Replacements in a minibinder against a Desulfovibrio vulgaris cofactor biosynthesis domain

A tryptophan, the only one in the target sequence, marks a site made of beta strands, loops and part of a helix. The target is the dinitrogenase iron-molybdenum cofactor biosynthesis domain-containing protein of Desulfovibrio vulgaris, and the binder has 94 residues. All structures here are modelled, so every effect on binding is a prediction, not a measurement.

Target sequence: MLFAVAAQGPMPDCLVEPVFGRADWFILVAEDGHISGAFRNPHRDDREAAGQRLVALLAAHGVTHVLCGECGSKARIVLADAGMTLAVGVGGTVRDAMLRQGVVVAGGQVGAFSG

Starting binder: QLNIPIFWAGPGVSEEELRRYRRYFLRNMAGFSEEEAQKIIDKGEELAKNPSALLEIALEAIRNEDRRALAVAIQAISQDPELEDIMLEVLRAQ

Folding the sequences together gives this model.
């Protein structure tokens, strides 16, 4: 399983982005908590087929699960057709969102010197 | 597993932002020191000027379990969006 979290920045302590199709970044988290990558959404401003292109890109990276604040009805259809699981109503940081999925994001420093 | 995250910025991110984000990932997700992270970024920018061998360099780094060499190759590959297929191969091999 590979999670894609819609995010306002590329770091796991960045906030989850409210709207899937307009998300600035996606952070890719494996089920063991390893961050396999992050990328800026190249289709944020596409006029046509933006949801289809975004979902195709996520699928090419091996994404199976998507987390975001909300997702429009067209994008939900495209995600479902791609066989991806969608979780909406997700808030807080990417790290928080992944923890709610039972995944502890590995690496990095949790709050400067808290550990 | 080498745990070198793939960072892909795409268009619309300034070069200064890219370097800052890349340094963050190298230090905080891959565990490199600040000095090592800066060297990796600098070497990756130089390696990117000659992209023909990047995939082979990355795959050799994986075979040798050379985290630093892999990080350099990933940095180089990430600078050209035309190399996304190569990046996906590196992801799968890692």
């Amino acid at each position: 399983m590979l999670f894609a979290v819609a995010a306002q920045g590329p770091m796991p302590d960045c906030l989850v982005e409210p709207v899937f199709g307009r998300a600035d970044w996606f952070i890719l988290v494996a089920e063991d908590g390893h961050i396999s990558g992050a990328f800026r959404n190249p289709h944020r401003d596409d006029r046509e087929a933006a949801g289809q292109r975004l979902v195709a890109l996520l699928a090419a990276h091996g994404v199976t699960h998507v987390l975001c604040g909300e997702c429009g009805s067209k994008a939900r259809i495209v995600l479902a057709d791609a066989g991806m699981t969608l979780a909406v109503g997700v808030g807080g940081t990417v790290r928080d969102a992944m923890l709610r999925q039972g995944v502890v994001v590995a690496g990095g420093q949790v709050g400067a010197f808290s550990g | 597993q080498l745990n070198i995250p793939i960072f892909w910025a795409g268009p619309g991110v300034s070069e200064e932002e890219l370097r800052r984000y890349r340094r963050y990932f190298l230090r905080n997700m891959a565990g490199f020191s600040e000095e090592e992270a800066q060297k990796i970024i600098d070497k990756g920018e130089e390696l990117a000027k000659n992209p023909s061998a990047l995939l082979e360099i990355a795959l050799e780094a994986i075979r040798n379990e050379d985290r630093r060499a892999l990080a350099v190759a990933i940095q180089a590959i990430s600078q050209d969006p035309e190399l996304e297929d190569i990046m996906l191969e590196v992801l799968r091999a890692q």

The starting binder, which the model cannot place reliably on the target, is the first working design. Each replacement is made in the binder and compared with the working design of the moment.

1. Arg92Phe exchanges a positive charge for an aromatic ring in the binder's fifth helix, where no contacts can yet be assigned. The design comes out about level in the prediction and is not kept. Its placement stays uncertain, so it says little about what this position prefers.

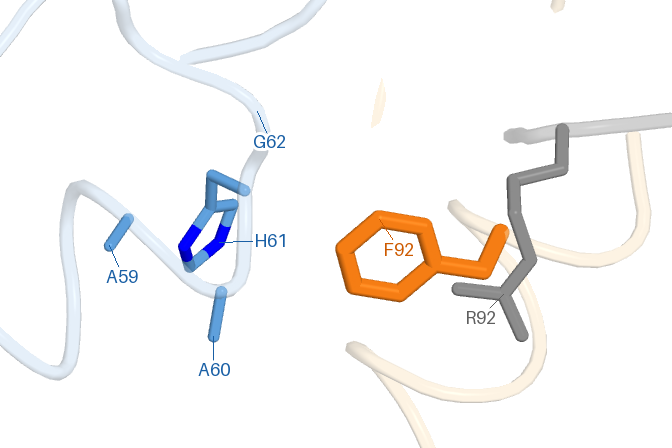
Arg92Phe near target Ala59, Ala60, His61 and Gly62, with the old side chain in gray, the new one in orange and target residues in blue. Only one of the repeated predictions is pictured each time, with dashes for its possible hydrogen bonds; the description keeps to bonds found in a majority of the models.

2. Ala53Ser adds a hydroxyl to a loop residue with no established target partner. By the model, binding is about as likely as before. The binder still has no dependable position, and Ala53 stays.

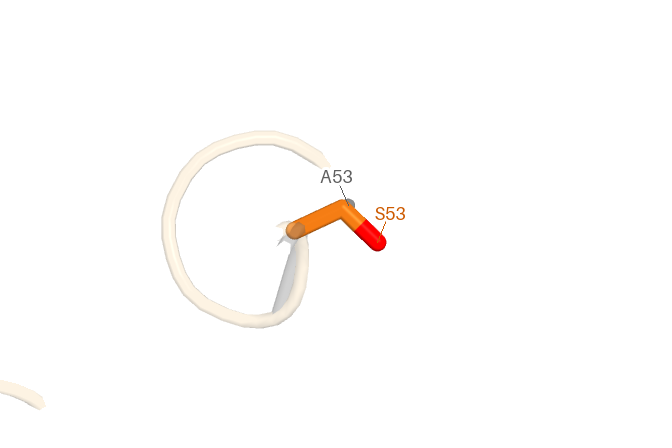
Ala53Ser, with the old binder laid onto the new pose and no target residue near enough to draw.

3. Phe25Met puts a flexible chain in place of a ring in the first helix, again with no known contacts. This design comes out behind in the prediction and is dropped. Neither version docks convincingly, so contacts cannot explain the difference.

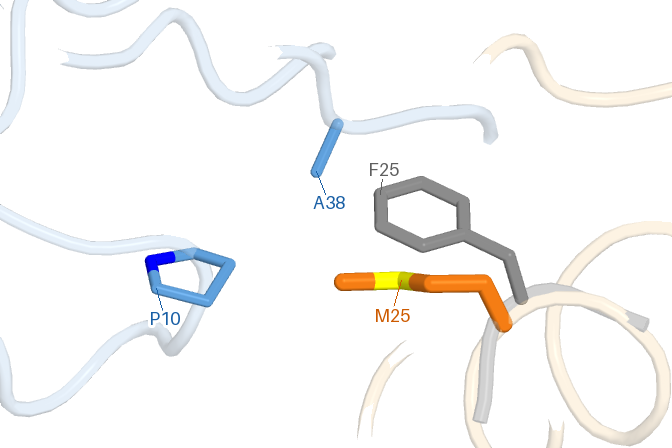
Phe25Met near target Pro10 and Ala38, with the old binder laid onto the new pose.

4. Phe7Leu shrinks a hydrophobic side chain on the binder's first strand, whose partners are so far undefined. The result is more likely to bind, by the model, and becomes the working design. The binder now takes a credible position, with Leu7 against target Trp25 and Ala38. Leucine probably fits beside the tryptophan more easily than a rigid phenyl ring, letting the binder's strand lie along the target's.

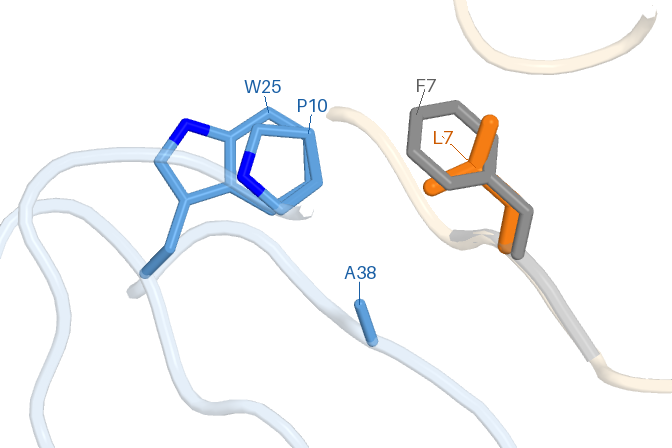
Phe7Leu with target Pro10, Trp25 and Ala38.

5. Pro5Phe enlarges a loop residue that only grazes target Ile35, Ser36 and Gly37. The prediction puts it far behind, and Pro5 is retained. The model can no longer settle on a docking position. The ring may be too bulky here, or proline's restricted backbone may help set up the strand that follows.

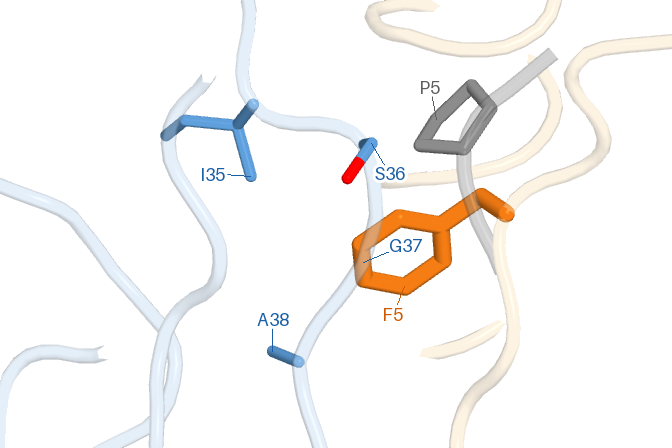
Pro5Phe with target Ile35, Ser36, Gly37 and Ala38.

6. Tyr24Met alters a first-helix residue that rests against target Met11 and Pro12. By the model, this design is much less likely to bind, and it is set aside. Its placement becomes unreliable. Aromatic faces stack well on proline rings, and methionine presumably cannot supply the same flat surface.

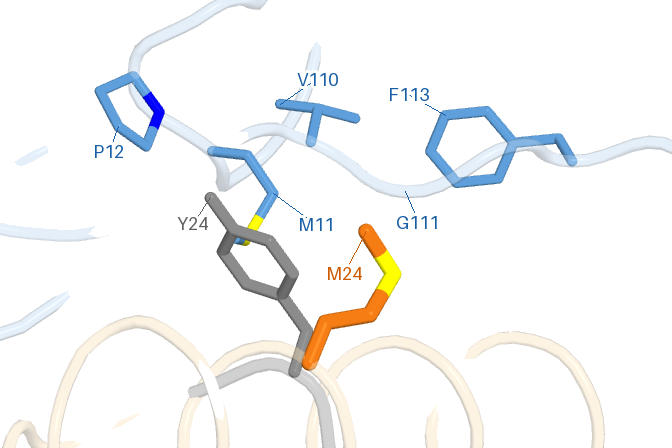
Tyr24Met with target Met11, Pro12, Val110, Gly111 and Phe113.

7. Leu91Met swaps one hydrophobic side chain for another in the fifth helix, where leucine touches target His61. The two come out roughly even in the prediction, so Leu91 remains. Methionine meets the same histidine, which suggests that the exact shape matters little.

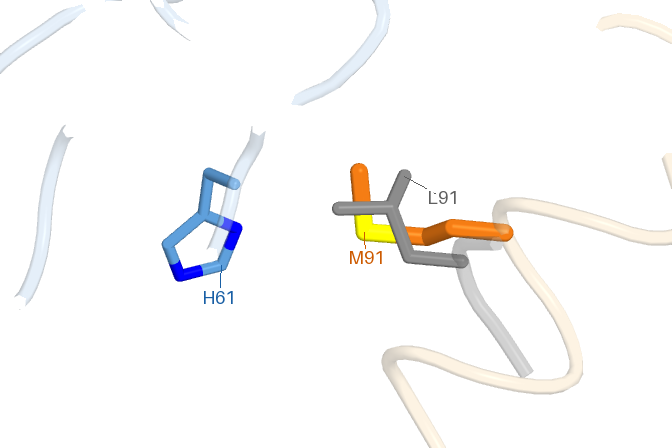
Leu91Met with target His61.

8. Leu7Asp brings a negative charge to the strand position that contacts target Trp25 and Ala38. The design falls far behind in the prediction and is discarded. No trustworthy arrangement of the complex remains. Aspartate is close to leucine in size, so the likely cost is burying a carboxylate against nonpolar groups that cannot replace its water.

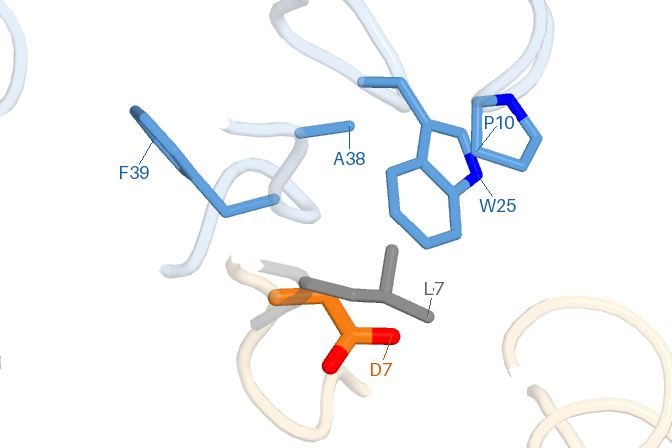
Leu7Asp with target Pro10, Trp25, Ala38 and Phe39.

9. Leu91Thr places a shorter, more polar residue where leucine reaches target His61. The modelled likelihood of binding hardly moves, and the working design is unchanged. Threonine makes no lasting contact with the target. Taken with the methionine result, this implies that the side chain at position 91 contributes little in this background.

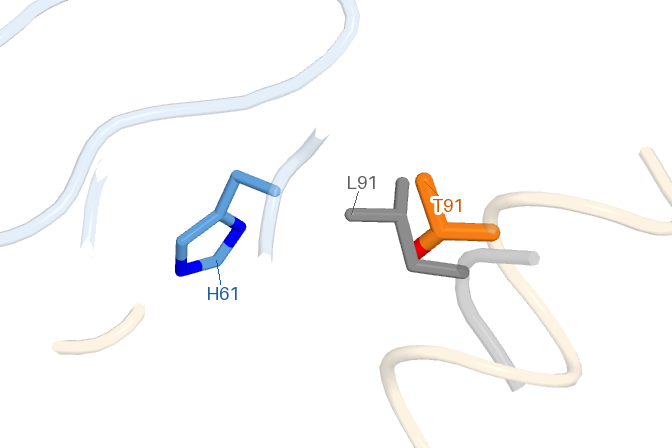
Leu91Thr with target His61.

10. Trp8Tyr changes a strand residue that lies against target Phe39 and forms backbone hydrogen bonds with target Ala38 and Arg40. The design is less likely to bind, by the model, so Trp8 stays. Tyrosine keeps both the hydrogen bonds and the Phe39 contact, but binder Leu91 leaves target His61. Since design 9 gives up that contact at no evident cost, a better explanation may be that the smaller ring fills the space less well.

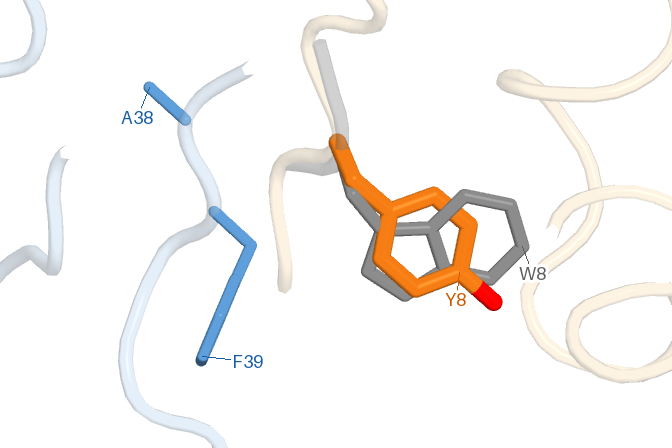
Trp8Tyr with target Ala38 and Phe39.

11. Arg92Phe is made again, now alongside Leu7, in a binder whose Arg92 hydrogen-bonds to the backbone of target Ala60. It comes out far ahead in the prediction and becomes the working design. Phe92 sits against target His61 and Gly62, and binder Trp8 now reaches His61 as well. Binder Asn28, Met29 and Leu91 lose their contacts with target Gly108, Pro12 and His61, respectively. The gain plausibly comes from aromatic rings gathering around the histidine, with glycine leaving room for a close approach. The same replacement makes no real difference in design 1, so it seems to help only once Leu7 has allowed the binder to dock.

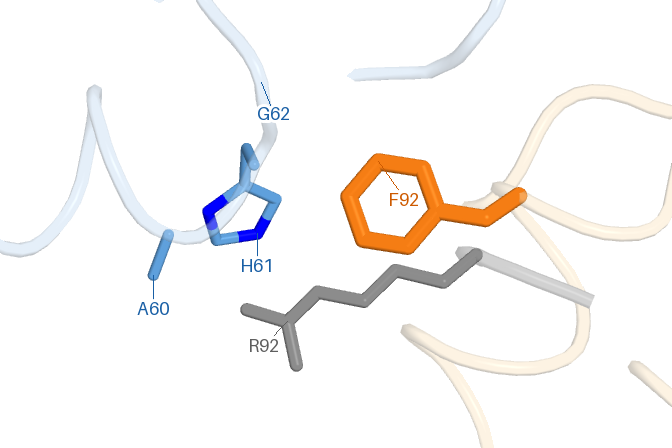
Arg92Phe with target Ala60, His61 and Gly62.

12. Gly10Trp adds a large side chain to a loop position that has no consistent target contact. Binding is much less likely, by the model, and Gly10 is kept. Yet the tryptophan touches target Arg40 and Pro42 and hydrogen-bonds to the Arg40 backbone. The backbone of binder Pro11 also bonds to Arg40, while binder Leu7 picks up target Ala38 and Met29 picks up Gly107. These added contacts do not account for the loss; the loop may need a backbone shape that glycine adopts most easily.

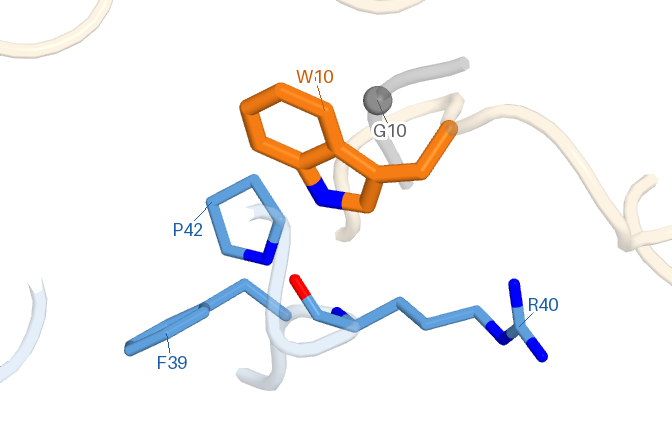
Gly10Trp with target Phe39, Arg40 and Pro42.

13. Gln38Glu puts a charge on a second-helix residue that does not regularly touch the target. The prediction places this design well behind, by a large margin, and it is not carried forward. Glutamate makes no stable contact either, but the interface shifts. Binder Trp8, Val13 and Phe92 lose target His61, Trp25 and Gly62, respectively, while binder Leu7, Met29 and Leu88 gain Ala38, Pro12 and Ala60. The effect appears indirect, perhaps through a change in how the binder's helices sit together.

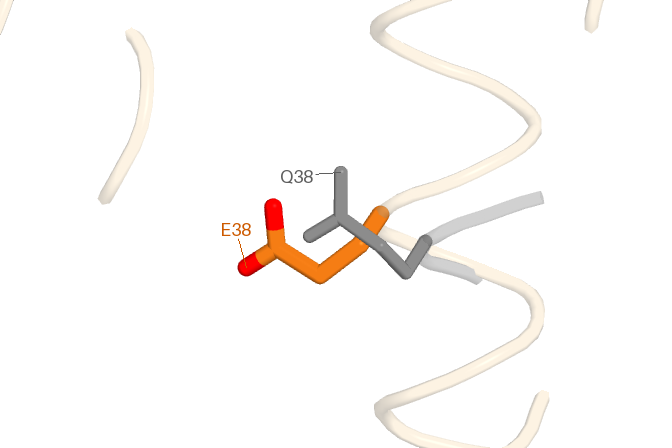
Gln38Glu, with no target residue near enough to draw.

14. Tyr21Val shortens a first-helix side chain that spans target Pro10, Met11 and Trp25. The design is far less likely to bind, by the model, and Tyr21 stays. The complex loses its defined geometry. Valine is probably too short to bridge the target's loop and its tryptophan, and its branching also suits a helix poorly.

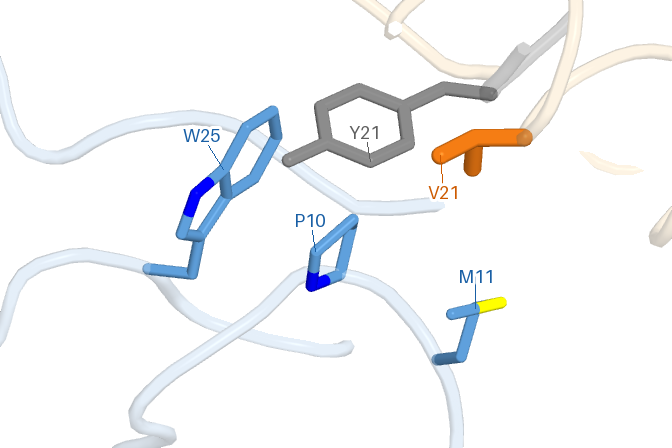
Tyr21Val with target Pro10, Met11 and Trp25.

15. Asn3Tyr introduces a ring near the binder's N terminus, where asparagine leans on target His34. It comes out far behind in the prediction and is abandoned. The model is again unsure where the binder goes. Crowding at this edge of the site is possible, though the contacts do not establish a cause.

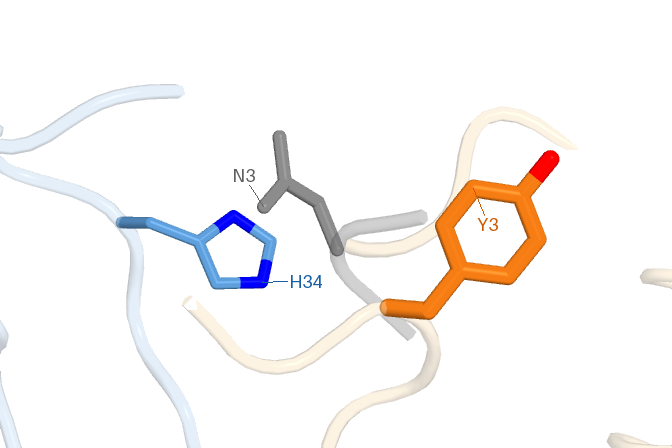
Asn3Tyr with target His34.

16. Arg27Phe replaces a charged first-helix residue that has no persistent target partner. By the model, the result is less likely to bind, and Arg27 is retained. The new ring just brushes target Phe113. Binder Arg23 gains a hydrogen bond to the backbone of target Gly115, and binder Leu7 and Asn28 meet target Ala38 and Gly108. Contacts with the target's probably flexible tail may be too slight to offset an exposed hydrophobic ring.

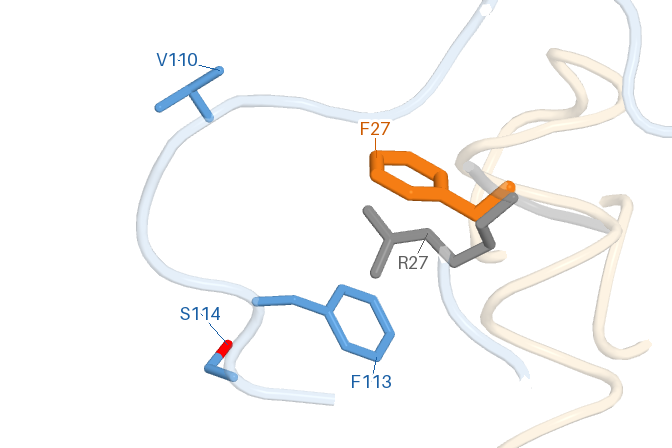
Arg27Phe with target Val110, Phe113 and Ser114.

The best design overall is design 11, carrying Phe7Leu + Arg92Phe. It comes out far ahead of the starting binder in the prediction, and its interface is modelled with confidence.

Final binder: QLNIPILWAGPGVSEEELRRYRRYFLRNMAGFSEEEAQKIIDKGEELAKNPSALLEIALEAIRNEDRRALAVAIQAISQDPELEDIMLEVLFAQ

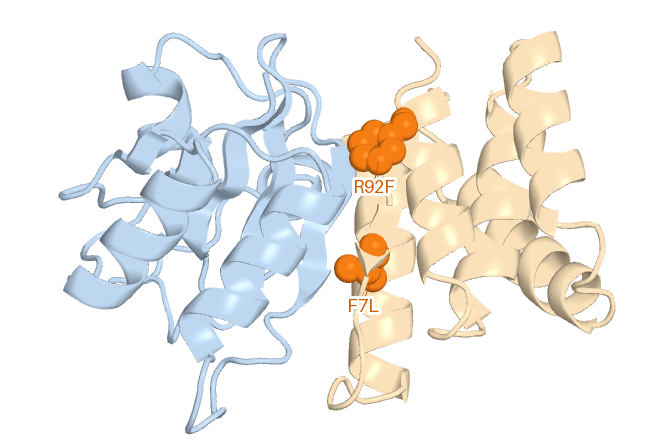
The final complex, with the target in pale blue, the binder in pale orange and the side chains that differ from the start as orange spheres.

For this target, the predictions favor a binder strand paired with the target's, through backbone hydrogen bonds from binder Ile6 to Ser36 and Ala38 and from binder Trp8 to Ala38 and Arg40. Position 7 suits a medium-sized aliphatic side chain against target Trp25, with leucine preferred to phenylalanine or aspartate. Position 8 does better with tryptophan than tyrosine, and in the final design it touches target Phe39 and His61.

On one side of that strand, the model favors aromatic residues at binder positions 21 and 24, covering the target's Pro10 to Pro12 loop, and at position 25, beside target Pro10, Gly37 and Ala38. At the target's helix end, it favors phenylalanine at position 92 against His61 and Gly62, provided Leu7 is present. Position 91 looks tolerant, though it is varied only before Phe92 is adopted.

The changes to avoid, by these predictions, are a negative charge at binder position 7 or 38, smaller or nonaromatic substitutes for the first helix's contacting rings, and added aromatic bulk at positions 3, 5, 10 or 27, even where it creates new contacts.